# A helical minibinder against a Paenibacillus nuclease domain

The target is a Phage-Barnase-EndoU-ColicinE5/D-RelE like nuclease 3 domain-containing protein from Paenibacillus: MTSDRVIIGRVTEEVLSMLSLSYGEKEIVLWKDRIKYLDKHRADFSSDEAFEKHIKLIPQIIEKPDYVGLHPKGDSIQYIKRIDELMLVAVRISNNKNWAFRSSYPISQETFDTYIASGSVKRVDEDS

The starting binder has 63 residues: MTEERRAEYEAVADSLYRLIGLLKEARAAETSPARRRELRRAIAEANELQDDVLDEYEEEREQ

Modelled complex:
């Protein structure tokens, strides 16, 4: 068991189906070296406490997103959930056994509205 | 992967980290809507580039 990465979630059949992706379910790993670069987003939050809170909630955003989408380049899945901020989590699509966390940051309502208008994200249905 | 190659990836990712910070500071001080949009795009491009570098680094570690 390696300590250089951690499992933070899974790309479920439901999400794959919503996005018309022809893959089996994938575990999502966070490479620990990437954590320090998430700090670039600290100033985008209202406080350090808000940043820390939202970073700790990344697994929950993946598990129960409000919206999911496919990046226009088709190379990553975007999970979106309203916590205090409207948070986006990006997961890289690849031919690897596991898929990998890319980044997470708050997005503005304007950015979100653009994603909806372009059709790049879809609301996750609540009847499960 | 050699130590030298790992250091090269980290140096690029670290440089992009610093660039992104400077661009965000510049955008925060900018009042022109057009310049703010340009800075937003530059930040997005730098973020994408850093993510690409880190993706490649991680893929090489899988090898």
């Amino acid at each position: 068991m390696t300590s250089d990465r951690v499992i933070i979630g899974r790309v479920t059949e439901e999400v794959l189906s919503m996005l018309s992706l022809s893959y089996g379910e994938k575990e999502i790993v966070l490479w620990k070296d990437r954590i320090k670069y998430l700090d670039k987003h600290r100033a985008d939050f209202s406080s350090d406490e808000a940043f820390e809170k939202h970073i700790k909630l990344i697994p929950q955003i993946i598990e129960k997103p409000d919206y999911v989408g496919l990046h226009p380049k088709g190379d990553s899945i975007q999970y979106i959930k309203r916590i205090d901020e409207l948070m986006l989590v990006a997961v890289r699509i690849s031919n690897n056994k596991n898929w990998a966390f890319r980044s997470s940051y708050p997005i503005s309502q304007e950015t979100f509205d653009t994603y909806i208008a372009s059709g790049s994200v879809k609301r996750v249905d609540e009847d499960s | 992967m050699t130590e030298e190659r790992r250091a090269e990836y980290e140096a690029v990712a670290d440089s992009l980290y610093r660039l992104i910070g400077l661009l965000k500071e510049a955008r925060a001080a900018e009042t022109s809507p057009a310049r703010r949009r340009e800075l937003r795009r530059a930040i997005a491009e730098a973020n994408e580039l850093q993510d690409d570098v880190l993706d490649e680094y991680e893929e090489e570690r899988e090898q």

The site centres on a helical stretch of the target carrying Asp33, Arg34, Lys36, Tyr37 and Lys40. Neighbouring strands add Trp31, Arg92 and Arg102. The binder lays its first helix against Lys36, Tyr37 and Lys40, while its largely acidic second helix runs from Lys40 past the arginines to Trp31.

All structures here are models, and every verdict on binding comes from a predicted score for the interface, not from a measurement. Each mutant is built on the current lead, initially the starting binder, and compared with it.

## The faces of the two helices

With alanine in place of Glu48 and phenylalanine in place of Gln50, predicted affinity falls sharply. Glu48 forms salt bridges to target Lys73 and Arg102, whereas alanine makes no lasting contact. Phenylalanine lies against target Tyr37 and Lys40 but cannot keep the glutamine's hydrogen bond to the lysine. Either loss of polar contact could be responsible.

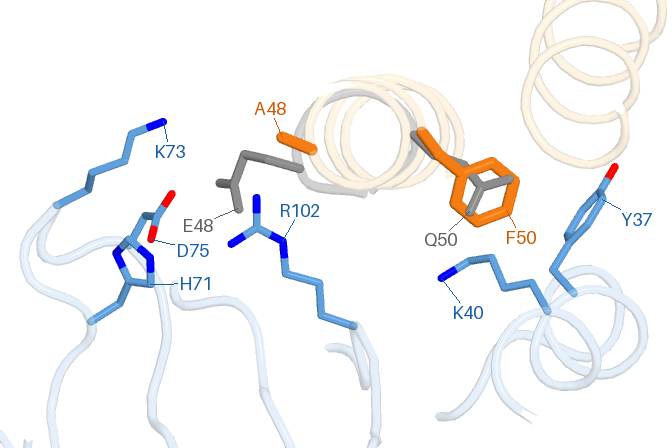
Phenylalanine in place of Gln50 and alanine in place of Glu48, with old side chains gray, new ones orange and target residues, including Tyr37, Lys40, Lys73 and Arg102, blue. In every panel, a dashed line is a polar contact in that particular model; only those that persist from model to model count as bonds in the text.

Isoleucine in place of Ser15, together with alanine in place of Tyr17, leaves predicted binding essentially unchanged. Position 15 has no steady contact with the target either way. Tyr17 rests on target Tyr37, Asp39 and Lys40, while alanine only grazes Tyr37. The ring may add little overall, or a new salt bridge from binder Asp51 to Lys40 may compensate. The lead stays as it is.

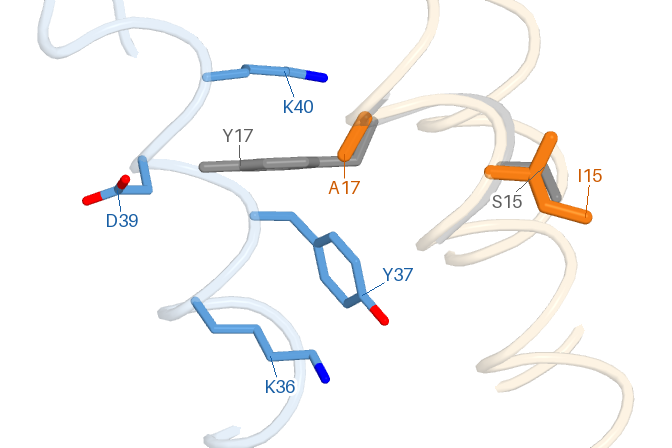
Alanine in place of Tyr17 and isoleucine in place of Ser15, with target Lys36, Tyr37, Asp39 and Lys40.

A mutant with arginine in place of Ile20 and proline in place of Glu58 scores far below the current lead. It cannot be placed reliably on the target, so there are no new contacts to read. Originally Ile20 brushes target Lys40, and Glu58 lies on Trp31 and pairs with Arg34. Proline could disrupt the second helix, and arginine could be repelled by the lysine.

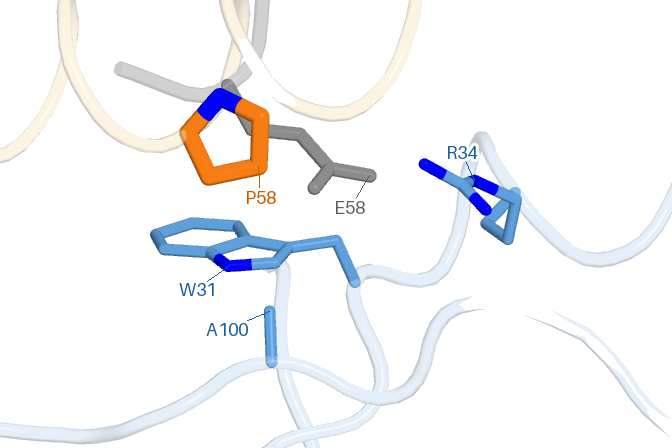
Proline in place of Glu58, with target Trp31, Arg34 and Ala100.

Predicted binding is reduced by leucine in place of Gln50 with isoleucine in place of Asp52. Leucine touches target Tyr37 and Lys40 but gives up the hydrogen bond. Isoleucine loses the aspartate's salt bridge to target Arg102, and binder Glu48 lets go of that arginine too. Both mutants with a hydrophobic position 50 also remove an acid near Arg102, so the two effects cannot be separated.

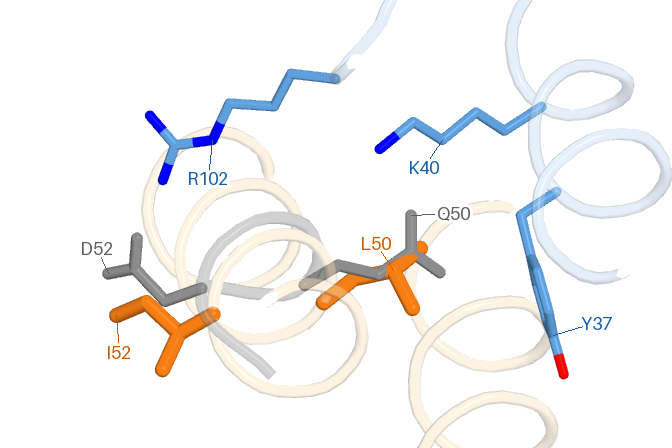
Leucine in place of Gln50 and isoleucine in place of Asp52, with target Tyr37, Lys40 and Arg102.

Phenylalanine in place of Glu58 and asparagine in place of Arg61 give a mutant about level with the current lead by the score, and it is not adopted. The ring spreads over target Met1, Trp31, Asp33 and Arg34, without the former salt bridge to Arg34. Asparagine keeps contact with Trp31 but loses the arginine's bridges to target Asp4 and Asp33. Broader packing, plus new bonds from binder Asp51, may offset those losses.

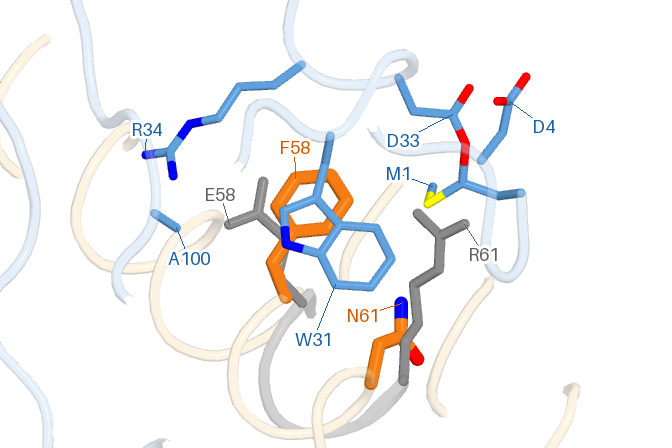
Phenylalanine in place of Glu58 and asparagine in place of Arg61, with target Met1, Asp4, Trp31, Asp33 and Arg34.

## Around target Lys40 and Arg34

Predicted affinity rises with serine in place of Asn47. The asparagine hydrogen-bonds to target Lys40. Serine does so too, adds a hydrogen bond involving backbone and packs against the lysine. Binder Asp51 gains salt bridges to target Lys40 and Arg102, although binder Tyr57 loses its hydrogen bond to Asp33. The smaller side chain may let the helix settle more snugly, and this mutant becomes the current lead.

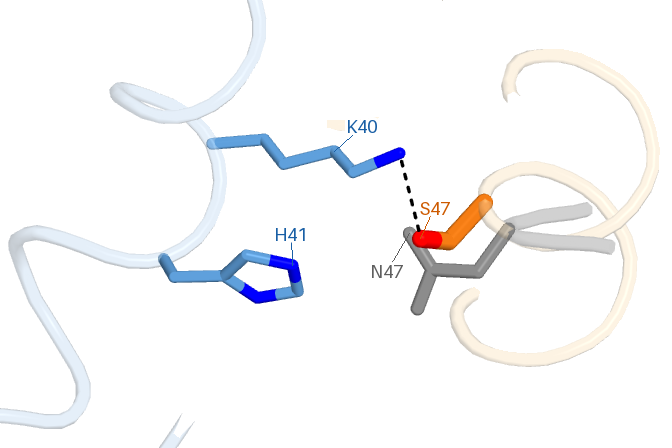
Serine in place of Asn47, with target Lys40 and His41.

With phenylalanine in place of Leu54, the mutant is far inferior by the score. Leucine sits against target Arg34 and Tyr37 in the middle of the interface, whereas the mutant yields no trustworthy model of the complex. A rigid, larger ring probably fits this spot less well.

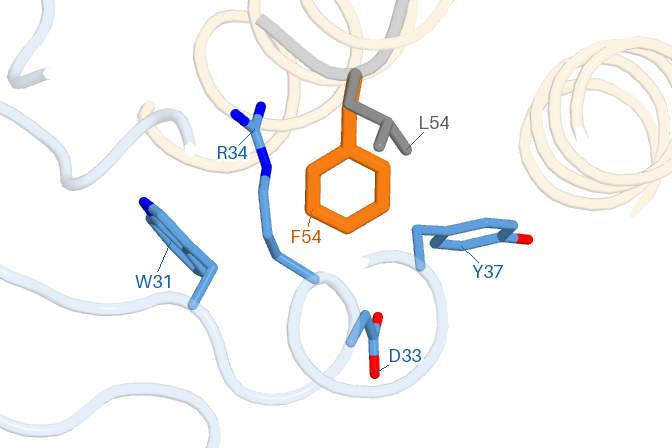
Phenylalanine in place of Leu54, with target Trp31, Asp33, Arg34 and Tyr37.

## Beside target Trp31

Aspartate in place of Glu58 makes no appreciable difference to predicted binding. The shorter acid still lies on target Trp31 and pairs with Arg34, so the local chemistry is preserved despite some shifts in neighbouring contacts. The lead keeps its glutamate.

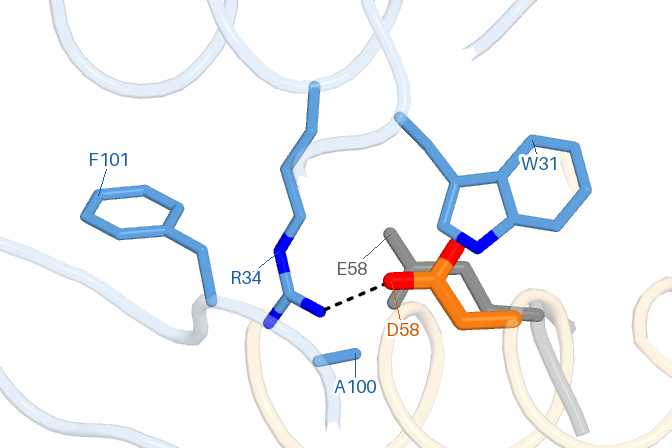
Aspartate in place of Glu58, with target Trp31, Arg34, Ala100 and Phe101.

Histidine in place of Arg61 scores below the current lead. It stays against target Trp31, but offers only a hydrogen bond to Asp4 where arginine forms salt bridges to both Asp4 and Asp33. A long, positive side chain seems to suit this acidic corner. Asparagine was tolerated here earlier, but it came with Phe58, which may have masked the cost.

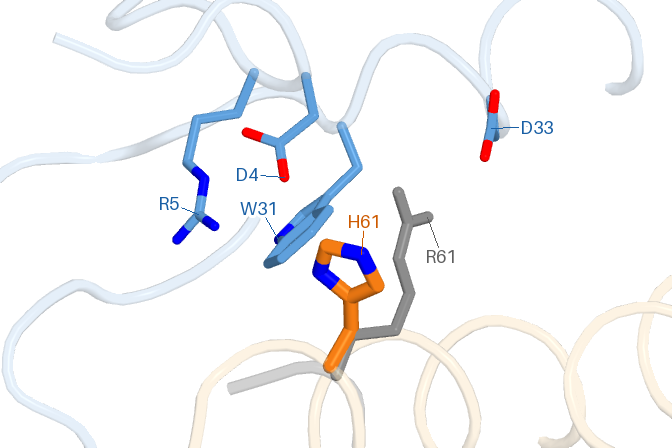
Histidine in place of Arg61, with target Asp4, Arg5, Trp31 and Asp33.

## Along the helix bearing target Tyr37

Predicted binding is improved by leucine in place of Ala13 together with glutamate in place of Gln50. Leucine, like alanine, contacts target Tyr37, but has more nonpolar surface to offer the ring. Glutamate stays on Tyr37 and turns the hydrogen bond with target Lys40 into a salt bridge. Either could account for the gain, which comes even though binder Ser47 loses its backbone hydrogen bond. Both mutations are carried forward.

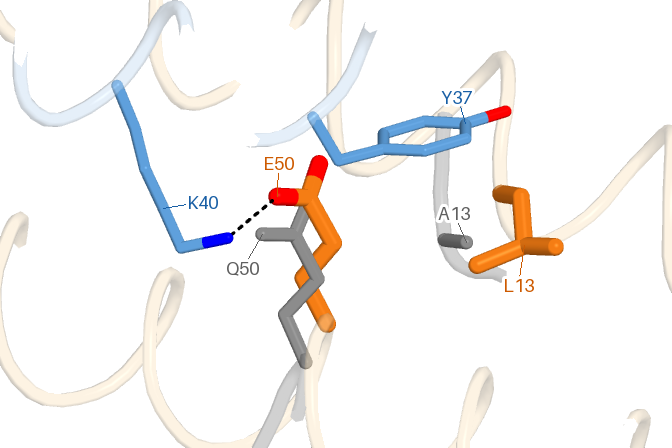
Glutamate in place of Gln50 and leucine in place of Ala13, with target Tyr37 and Lys40.

On this new background, phenylalanine in place of Leu54 is inferior by the score. This time the complex can be modelled, and the ring reaches target Asp33 as well as leucine's partners, Arg34 and Tyr37. However, binder Glu59 no longer packs on target Arg92, and binder Arg61 loses its bridge to Asp4. The extra bulk may nudge the end of the helix out of position.

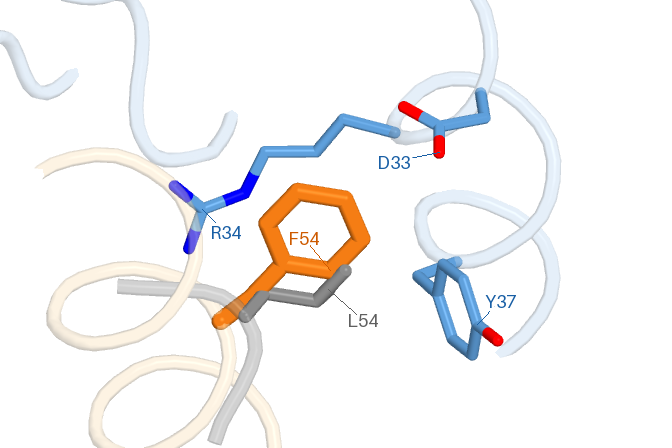
Phenylalanine in place of Leu54, with target Asp33, Arg34 and Tyr37.

Isoleucine in place of Tyr17 and alanine in place of Glu58 bring a steep fall in predicted affinity. In the current lead, Tyr17 lies on target Lys36 and Tyr37 and hydrogen-bonds to Asp39, while isoleucine reaches only Tyr37. Alanine loses the bridge to target Arg34 and hardly meets Trp31. Binder Asp55 and Arg61 each lose a salt bridge as well. Since alanine at 17 was tolerated earlier, I suspect the emptied position 58, though neither mutation is tested alone.

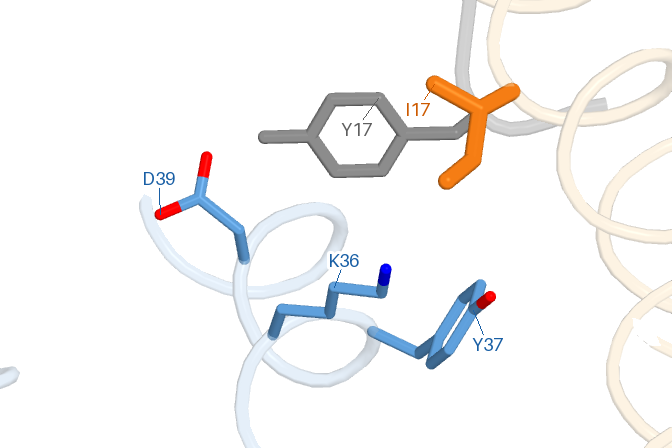
Isoleucine in place of Tyr17, with target Lys36, Tyr37 and Asp39.

The mutant with isoleucine in place of Leu13 and asparagine in place of Ser47 scores well below the current lead. The contacts offer little explanation: isoleucine still meets target Tyr37, and asparagine packs on Lys40 as serine does, even adding a hydrogen bond. The result agrees with the earlier preference for serine, but isoleucine, whose β-branching suits helices less well, may also contribute.

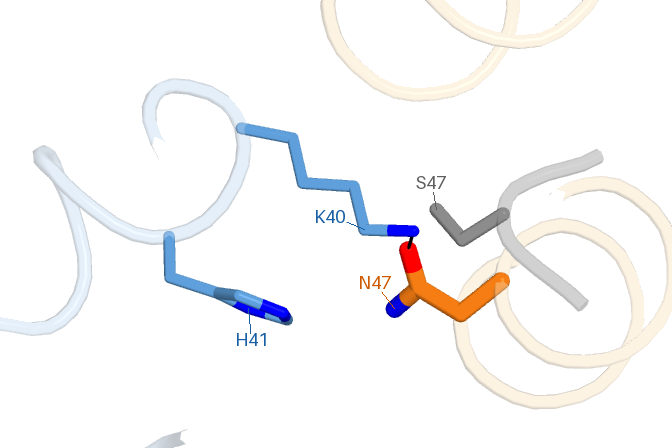
Asparagine in place of Ser47, with target Lys40 and His41.

Phenylalanine in place of Asp14, combined with glutamate in place of Asp51, greatly reduces predicted binding. Asp14 pairs with target Lys36, whereas the ring finds no stable partner. At position 51, the longer acid keeps the bridge to target Lys40 but swaps Arg34 for Arg102. The lost pairing at 14 and the altered reach at 51 are both plausible causes.

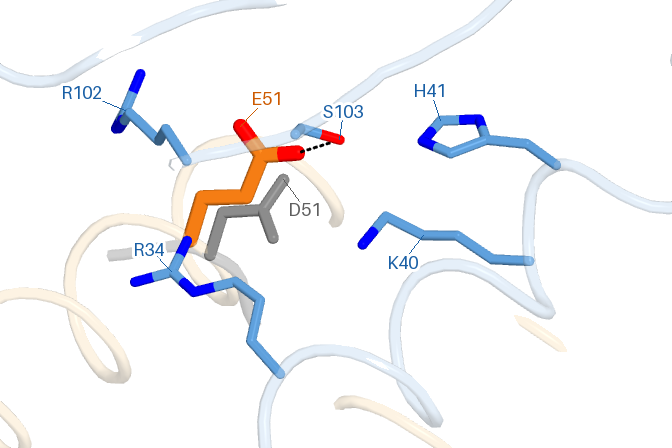
Glutamate in place of Asp51, with target Arg34, Lys40, His41, Arg102 and Ser103.

With leucine in place of Tyr17, the mutant is superior by the score. It gives up the tyrosine's contact with target Lys36 and hydrogen bond to Asp39, and packs on Tyr37, Asp39 and Lys40. Binder Asp14 regains a hydrogen bond to Tyr37, and binder Lys24 a salt bridge to target Asp44. Leucine may seat the first helix better than the bulky ring, while reaching partners that alanine and isoleucine miss. It joins the lead.

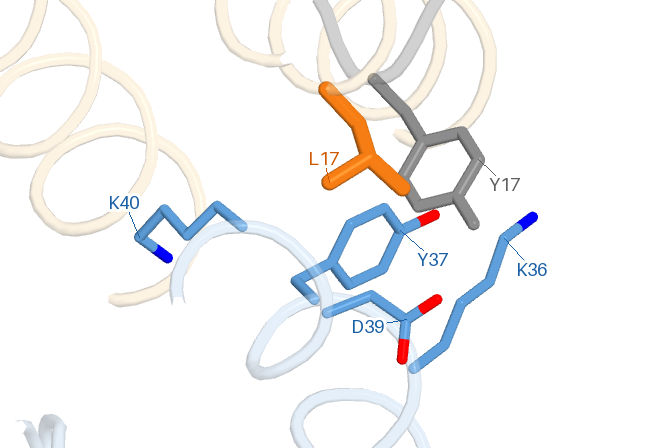
Leucine in place of Tyr17, with target Lys36, Tyr37, Asp39 and Lys40.

Threonine in place of Glu10 and asparagine in place of Glu50 score above the current lead. Threonine only skims target Tyr37, but it removes a negative charge from beside target Asp33, which binder Tyr57 now packs on and hydrogen-bonds to. Asparagine gives up the glutamate's Tyr37 contact and its salt bridge to target Lys40, instead hydrogen-bonding to and packing on the lysine. Relief of repulsion is an attractive explanation, but the mutations arrive together, and both are kept.

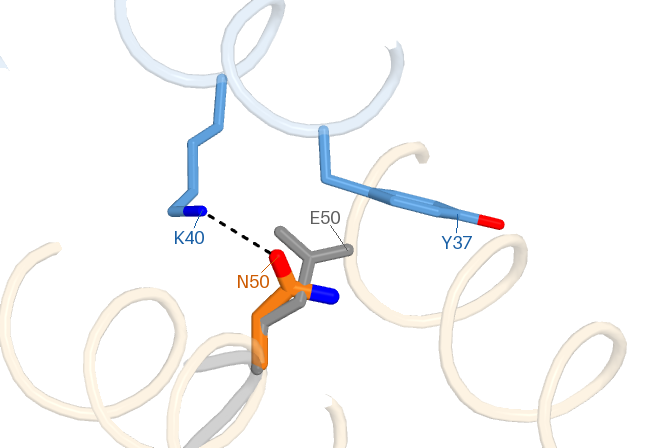
Asparagine in place of Glu50, with target Tyr37 and Lys40.

## The interface as a whole

That mutant is the best design of the run, scoring far above the start with a confidently predicted interface. It differs from the start at Thr10, Leu13, Leu17, Ser47 and Asn50.

Its sequence is: MTEERRAEYTAVLDSLLRLIGLLKEARAAETSPARRRELRRAIAEASELNDDVLDEYEEEREQ

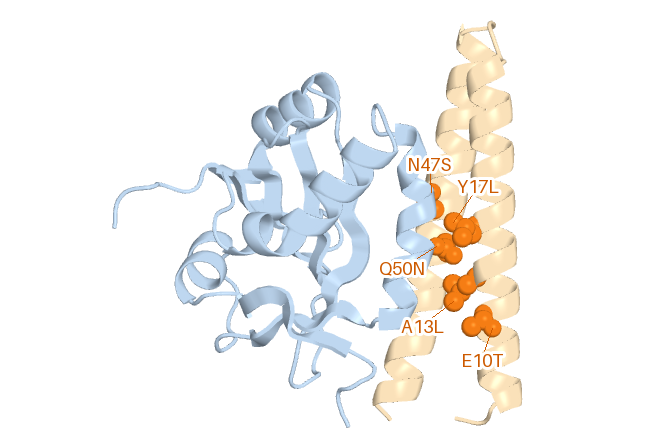
The whole final complex, with the target pale blue, the binder pale orange and side chains that differ from the start as orange spheres.

The predictions favor moderately sized aliphatic side chains around target Tyr37: leucine at binder positions 17 and 54, and probably at 13. Beside target Lys40, they favor a small serine at 47 and a polar residue at 50, which need not be charged.

Around this centre, the best-scoring models match the target's charges. Binder Asp14 meets Lys36, Asp51 meets Arg34 and Lys40, Glu48 and Asp52 meet Arg102, and Asp55 reaches Arg34, Arg92 and Arg102. Support for the individual acids comes from contacts or paired mutations. Position 58 appears to need a side chain that covers target Trp31, with either acid serving. Arginine at 61 suits target Asp4 and Asp33, and a neutral residue at 10 may avoid repelling Asp33.

The clearest changes to avoid are phenylalanine at 54 and histidine at 61. On the weaker evidence of paired mutations, the predictions also disfavor hydrophobic residues at 14, 48, 50 and 52, isoleucine at 13 or 17, arginine at 20, a longer acid at 51, and proline or alanine at 58.